The target is a phage protein from Staphylococcus.

Target sequence: MNTDTLCRMLMEEDYQFTDEGYEIVVSLYGKEVVIKDDTTVYEMIYDDVKKIAYDVTDVMIELQNVTPN

Starting nanobody, numbered sequentially along the chain: QVQLQESGGGLVQAGGSLTLSCAVSGLTDSLGAVGWFRQAPGKEREFVAAILLRIGVTYYTDSVKGRFTISRDNAKNTVFLQMNSLKPEDTAVYYCAAMRRGPQRRVPNPSSYDYWGQGTQVTVSS

Folding the sequences together gives this model.
């Protein structure tokens, strides 16, 4: 997976995030969205669920499914 | 100040195609996304598609995936909605909208959009 591209897209879209090596943590609506590079996919964990993203574009799309509640 | 002007609406038979254009002018460096919404009579305005201007990621509502394509001409500050395989249920007034850059903006949410065009009618006959 291409973490450099993911971080660049997050910065361009003004997301607040930290690169913690193994994972990236995005702060959104007072929640944390954990993004793990699982070799062939990204695993996205928030609101006690796990979502699979197949590329960086899918990560950016799934971030729009995170809600303020 | 940002201004949006839609064009390209009209009457088309089911199965047909139509391209909408949205000309964006003004302080465009402040914009993060341009999107299309539609409103049929008696219904609420609903999200159709959007493009993030800095990274080019596109978003679509489920009912248009595979049929509609949003794109941008960087040189002309114009956003297009290519509508293929049109159905009578696509009949609506289509609005172009733009949102300012900023954290935690929700792309499908009409309340996230700061600037709106006047709308262009699309009518799909069976």
């Amino acid at each position: 997976m291409n973490t450099d591209t993911l971080c660049r897209m997050l910065m361009e879209e003004d997301y607040q995030f930290t690169d913690e090596g193994y994972e990236i943590v995005v702060s959104l609506y007072g929640k944390e969205v954990v993004i793990k590079d699982d070799t062939t996919v990204y695993e996205m964990i928030y609101d006690d669920v796990k979502k699979i993203a197949y590329d960086v574009t899918d990560v950016m799309i799934e971030l729009q499914n995170v809600t303020p509640n | 100040q940002v201004q949006l002007q839609e064009s390209g609406g009209g009457l088309v038979q089911a199965g047909g195609s139509l391209t909408l254009s949205c000309a964006v002018s003004g302080l465009t460096d402040s914009l993060g996304a341009v999107g299309w919404f539609r409103q049929a009579p008696g219904k609420e305005r609903e999200f159709v598609a959007a493009i993030l201007l800095r990274i080019g990621v596109t978003y679509y509502t489920d009912s248009v995936k595979g049929r509609f394509t949003i794109s941008r001409d960087n040189a002309k500050n114009t956003v297009f909605l290519q509508m293929n395989s049109l159905k009578p249920e696509d009949t609506a007034v289509y609005y172009c909208a733009a949102m300012r850059r900023g954290p935690q903006r929700r792309v499908p949410n009409p309340s996230s959009y700061d600037y709106w065009g006047q709308g262009t009618q699309v009518t799909v006959s069976s």

Nothing here is measured; all structures and effects on binding are computed predictions.

Round 1 introduces G32R in the binder's CDR1, where the glycine makes no lasting contact with the target. With this swap, the nanobody ends up a stronger predicted binder and becomes the reference, the best design so far. R32 forms a salt bridge with target E13, and this charge pairing probably underlies the gain. Binder R54 and Q104 also gain hydrogen bonds to the target backbone, and Q104 trades target Y29 for Y15.

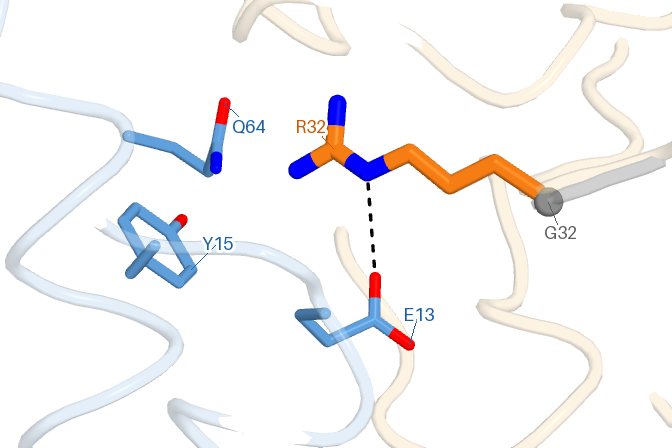
G32R beside target E13, Y15 and Q64, with the old side chain gray, the new one orange and target residues blue. Only one of the repeated predictions is pictured each time, with dashes for its possible hydrogen bonds; some don't hold up in repeat predictions, and the text doesn't count them.

Round 2 tests R32H, replacing the arginine paired with target E13. The mutation seems to hurt predicted binding badly, and R32 stays. The variant cannot be placed reliably on the target. Histidine is shorter and mostly neutral, so it is unlikely to sustain the salt bridge.

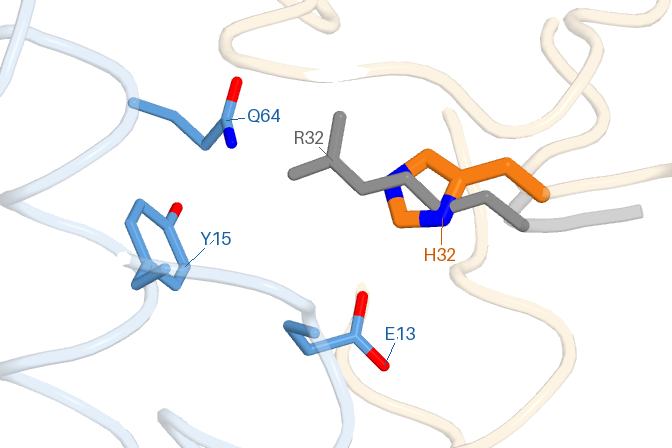
R32H with target E13, Y15 and Q64.

Round 3 makes L52G/R106P. In CDR2, L52 rests against target E13; in CDR3, R106 touches target Y29 and T67 and hydrogen-bonds to the Q64 backbone. With this pair, the binder is predicted to grip the target far worse than the reference does. No dependable binding mode emerges. Glycine removes packing and proline constrains the loop, and either could be responsible.

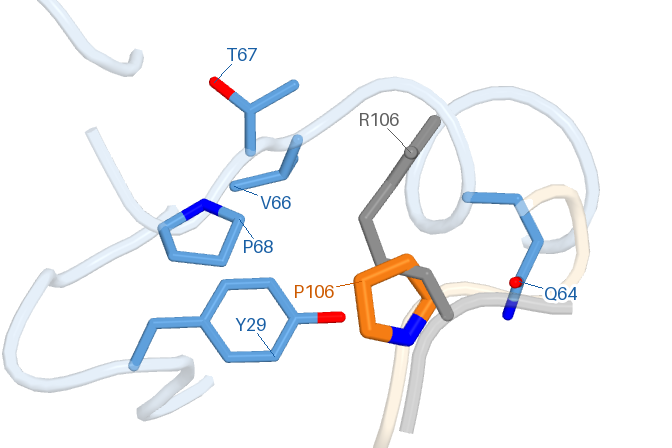
R106P with target Y29, Q64 and T67.

Round 4 combines L52V/Y59W. Binder L52 contacts target E13, while Y59 lies against target I61 and Q64 and hydrogen-bonds to the M60 backbone. Judged against the reference, the pair confers greatly diminished binding in the prediction. The arrangement of the complex is uncertain. Tryptophan may be too bulky for this helical surface, though the valine could also contribute.

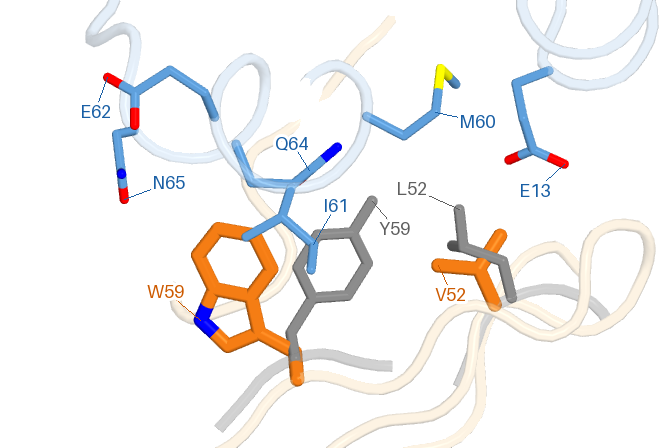
L52V/Y59W with target E13, M60, I61 and Q64.

Round 5 tries V57N/R106M. Binder V57 sits on target T57 and M60, and R106 engages target Y29, T67 and the Q64 backbone. After these mutations, computed affinity is much lower, and the binder has no well-defined position. Asparagine puts a polar amide on a largely nonpolar patch, and methionine lacks arginine's hydrogen-bond donors; both are plausible costs.

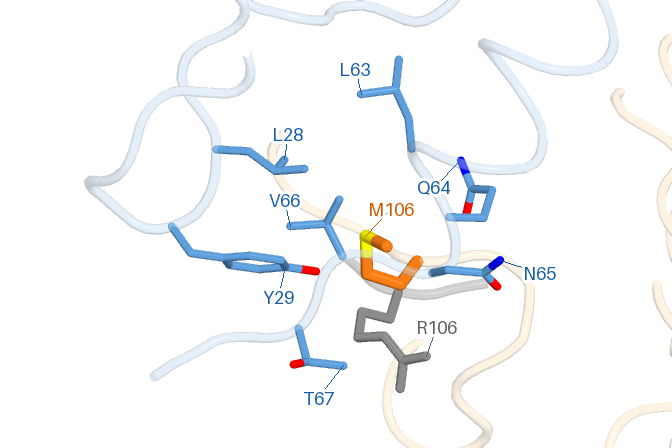
R106M with target Y29, Q64, V66 and T67.

Round 6 introduces L52S/Y59F, changing the leucine against target E13 and the tyrosine that meets target M60, I61 and Q64. In this variant, predicted recognition of the target is better, and both mutations join G32R in the reference. S52 hydrogen-bonds to E13, while F59 keeps the ring contacts but loses the bond to M60. Binder R32 engages E13 more fully and G102 bonds to target D14, although the contacts that R54 and Q104 gained in round 1 disappear. A small hydroxyl side chain plausibly suits the E13 carboxylate, but neither mutation is tested alone here.

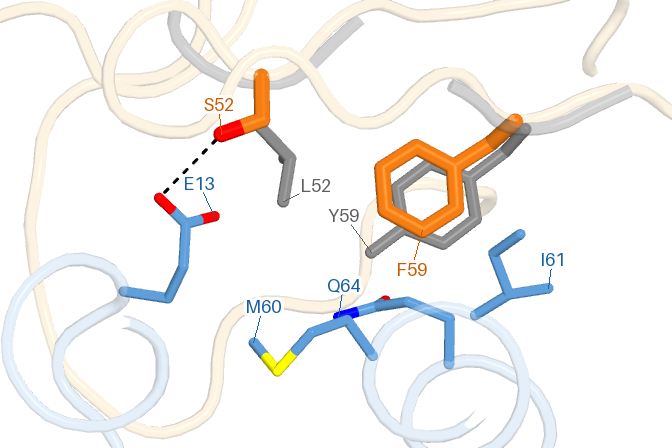
L52S/Y59F with target E13, M60, I61 and Q64.

Round 7 makes R32N/R106V. Binder R32 holds both the side chain and backbone of target E13, and R106 now hydrogen-bonds to the backbone of target Q64 and V66. Swapping in the pair yields a far weaker predicted binder, with no trustworthy placement. Asparagine lacks arginine's charge and reach, and the valine side chain cannot hydrogen-bond, so both sites may suffer.

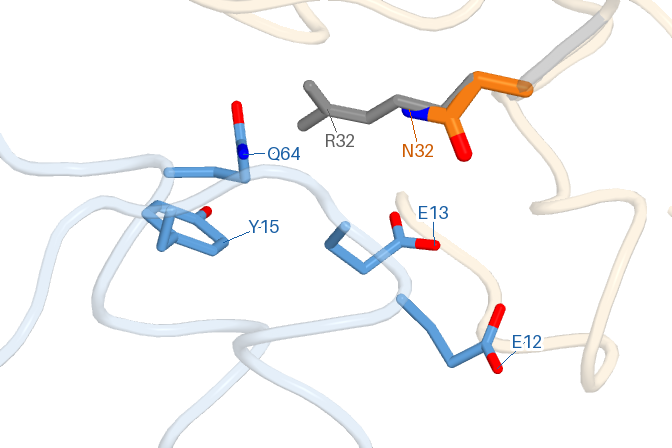
R32N laid onto the earlier design's pose, with target E12, E13 and Y15.

Round 8 tests R101D/R106Y in CDR3. R101 forms a salt bridge with target D14 and bonds to the E12 backbone, while R106 bonds to target Q64 and V66. The pair appears to harm modelled binding severely, leaving the new contacts unresolved. An aspartate facing D14 would probably be repelled, though the tyrosine's share is unknown.

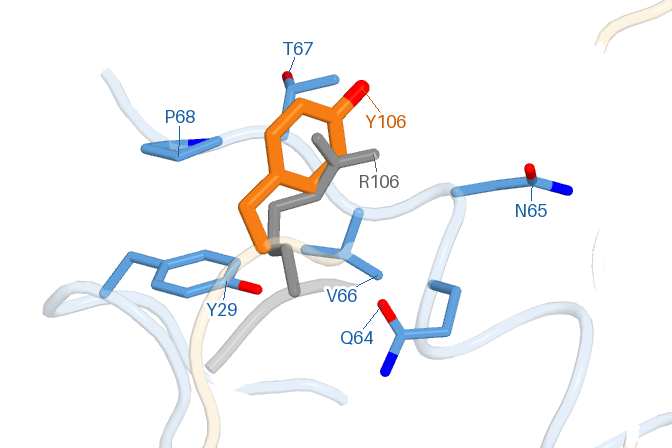
R106Y with target Y29, Q64, V66 and P68.

Round 9 combines I55R/F59E. Binder I55 nestles among target M9, E12, E13 and M60, and F59 covers target I61 and Q64. With these mutations, the binder is expected to grip much worse, and no reliable complex is found. Both put a charge where a hydrophobic side chain meets the target's helices, which likely disrupts packing.

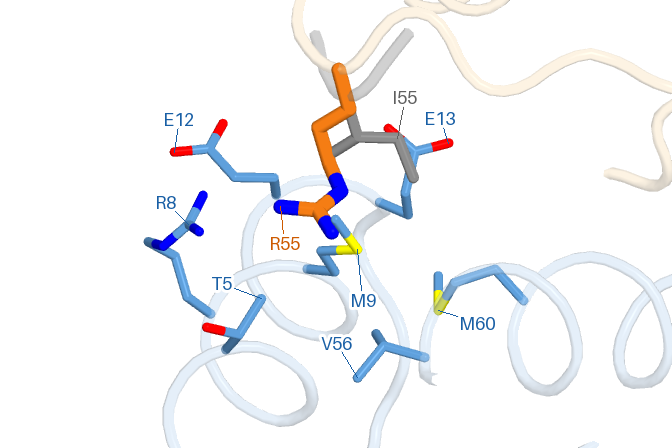
I55R laid onto the earlier design's pose, with target M9, E12, E13 and M60.

Round 10 tries R32P/Q104N. Binder R32 pairs with target E13, while Q104 lies against target L28 and Y29 and bonds to the Y29 backbone. Relative to the reference, the pair confers sharply reduced predicted binding, with the binder's orientation left uncertain. Proline cannot form the salt bridge, and the shorter amide may fall short of Y29.

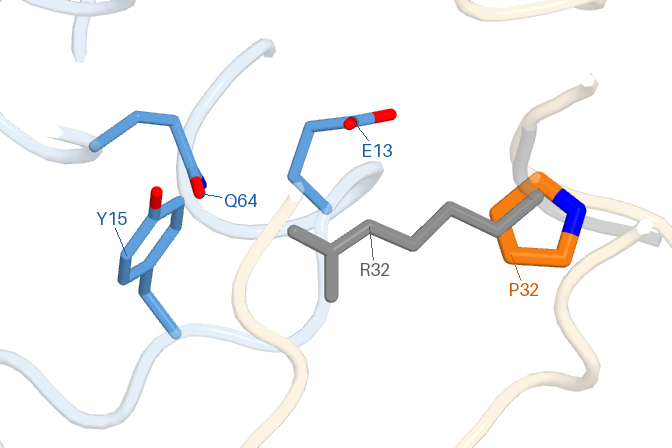
R32P laid onto the earlier design's pose, with target E13, Y15 and Q64.

Round 11 introduces R101K/R106Q, replacing the arginines that engage target E12 and D14, and Q64 and V66, respectively. After this change, predicted affinity is far lower. The binder shifts: K101 finds no stable partner, Q106 leans on target Y29 without the backbone bonds, and R32 loses its bond to the target E13 backbone. Positive charge alone may be insufficient at position 101, although the two mutations are not separated.

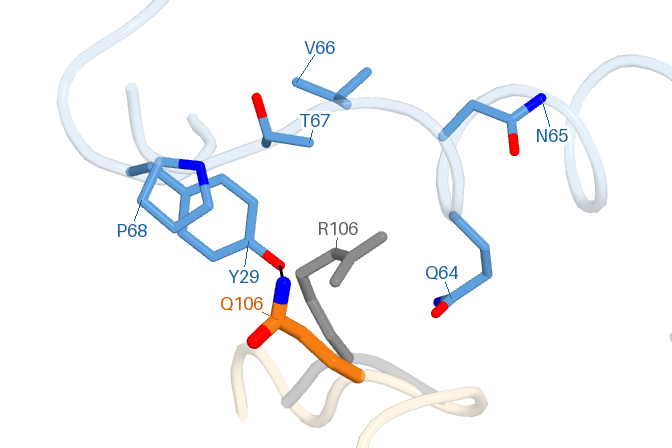
R106Q with target Y29, Q64 and V66.

Round 12 makes R106H alone, at the arginine bonded to the backbone of target Q64 and V66. In this variant, modelled recognition is poorer, and the reference stands. H106 keeps the Q64 bond, touches target P68 and bonds through its backbone to Y29, while binder V57 and Q104 rearrange their contacts. These additions apparently fail to offset the losses, which include the V66 bond.

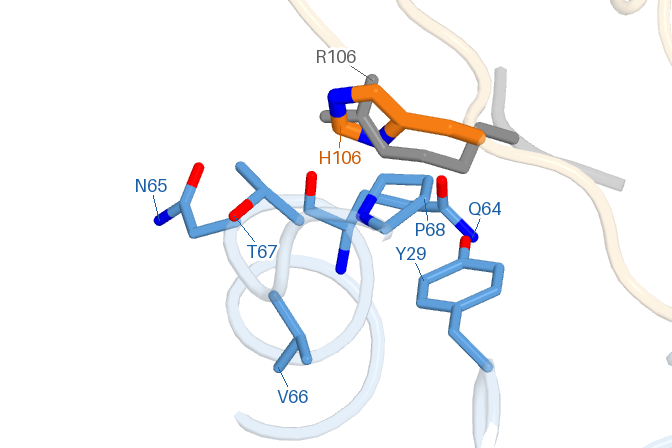
R106H with target Y29, Q64, V66 and P68.

Round 13 tests G102R, at the CDR3 glycine whose backbone hydrogen-bonds to target D14. The swap leaves a weaker predicted binder. That bond disappears, and R102 makes no persistent contact despite the nearby acid. Glycine may allow a loop conformation that presents the backbone to D14.

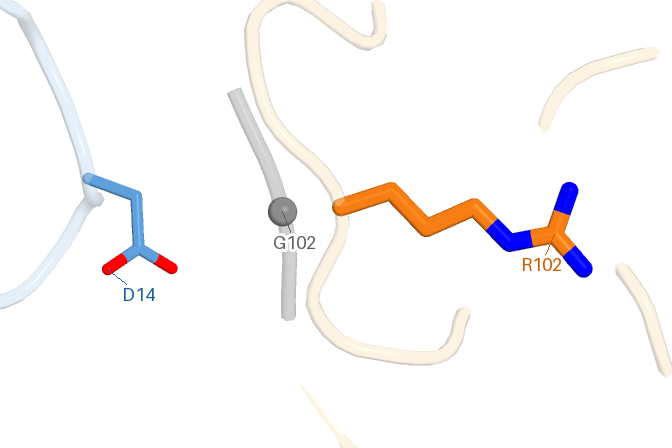
G102R with target D14.

Round 14 combines R105K/R106T. Binder R105 only grazes target Y29 and Q64, whereas R106 bonds to the backbone of Q64 and V66. The pair seems to help predicted binding and is carried forward. K105 remains peripheral, but T106 fits against target L28, Y29 and Q64, bonding to Y29 through both backbone and side chain. Binder P103 now touches target Q16, and Q104 bonds to Q16 and the S27 backbone. A compact polar residue may let CDR3 settle closer, although a contribution from K105 cannot be excluded.

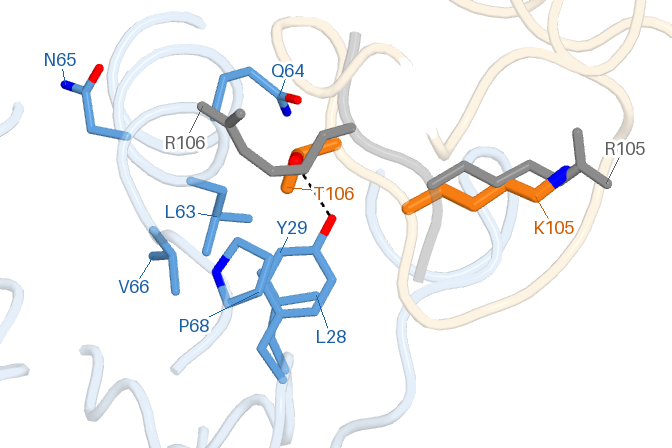
R105K/R106T with target L28, Y29, Q64 and V66.

Round 15 makes F59Y, restoring the hydroxyl to the ring that lies on target I61 and Q64. With F59Y, the binder is predicted to grip better, and it becomes the reference. Y59 touches the same residues, and its earlier bond to target M60 does not return, so the contacts do not explain the gain. The result hints that L52S was the useful part of round 6, though the background has since changed.

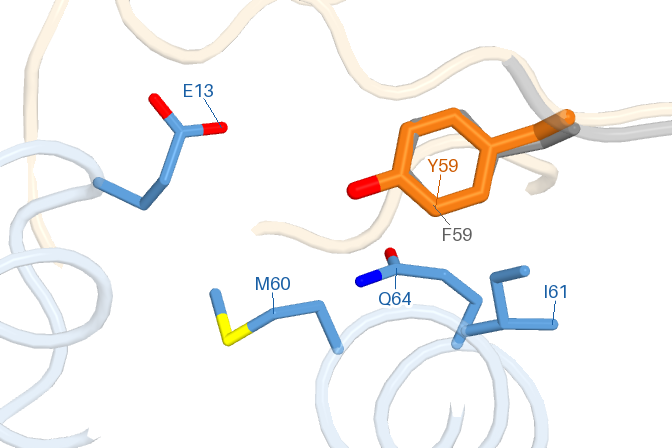
F59Y with target M60, I61 and Q64.

Round 16 tries G102Q/V107I. Binder G102 bonds to target D14, and V107 both rests on target Q64 and bonds to it through the backbone. Judged against the reference, the pair confers diminished computed binding and is not kept. I107 preserves the valine's contacts, but Q102 merely brushes D14, and binder R32, R101 and P103 each lose some contact. The resemblance to round 13 suggests that losing glycine is costly, without clearing the isoleucine.

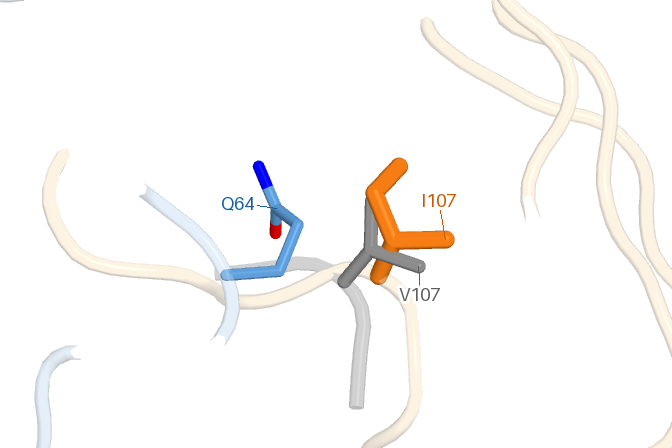
V107I with target Q64.

The best design is that of round 15, which carries G32R/L52S/R105K/R106T and is predicted to bind far better than the starting nanobody, with a confidently modelled interface.

Final sequence: QVQLQESGGGLVQAGGSLTLSCAVSGLTDSLRAVGWFRQAPGKEREFVAAISLRIGVTYYTDSVKGRFTISRDNAKNTVFLQMNSLKPEDTAVYYCAAMRRGPQKTVPNPSSYDYWGQGTQVTVSS

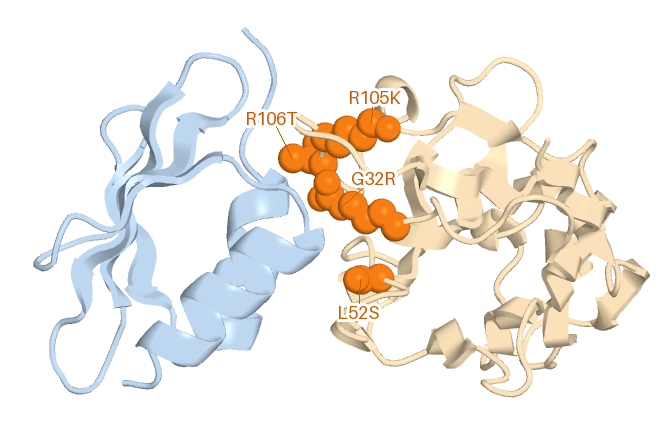
The whole final complex, with the target pale blue, the binder pale orange and side chains that differ from the start as orange spheres.

The predictions favor a binder that meets the target's acidic E12, E13 and D14 with arginines at positions 54, 32 and 101, respectively. A serine at 52 adds a hydrogen bond to E13, and a glycine at 102 offers its backbone to D14. Against the target's helices, they favor hydrophobic side chains at 55, 57 and 107, and tyrosine over phenylalanine at 59. Around target Q16, L28 and Y29, they favor neutral hydrogen-bonding residues, namely glutamine at 104 and threonine at 106, the latter tested only alongside K105.

Single mutations argue against histidine at 32 or 106 and arginine at 102. Paired mutations argue, less specifically, against replacing R101, placing polar or charged groups at 55 and 57, using glutamate or tryptophan at 59, and introducing proline at 32 or 106. Positive charge appears useful where it can pair directly with a target carboxylate, and is best avoided where it displaces hydrophobic packing or the glycine at 102.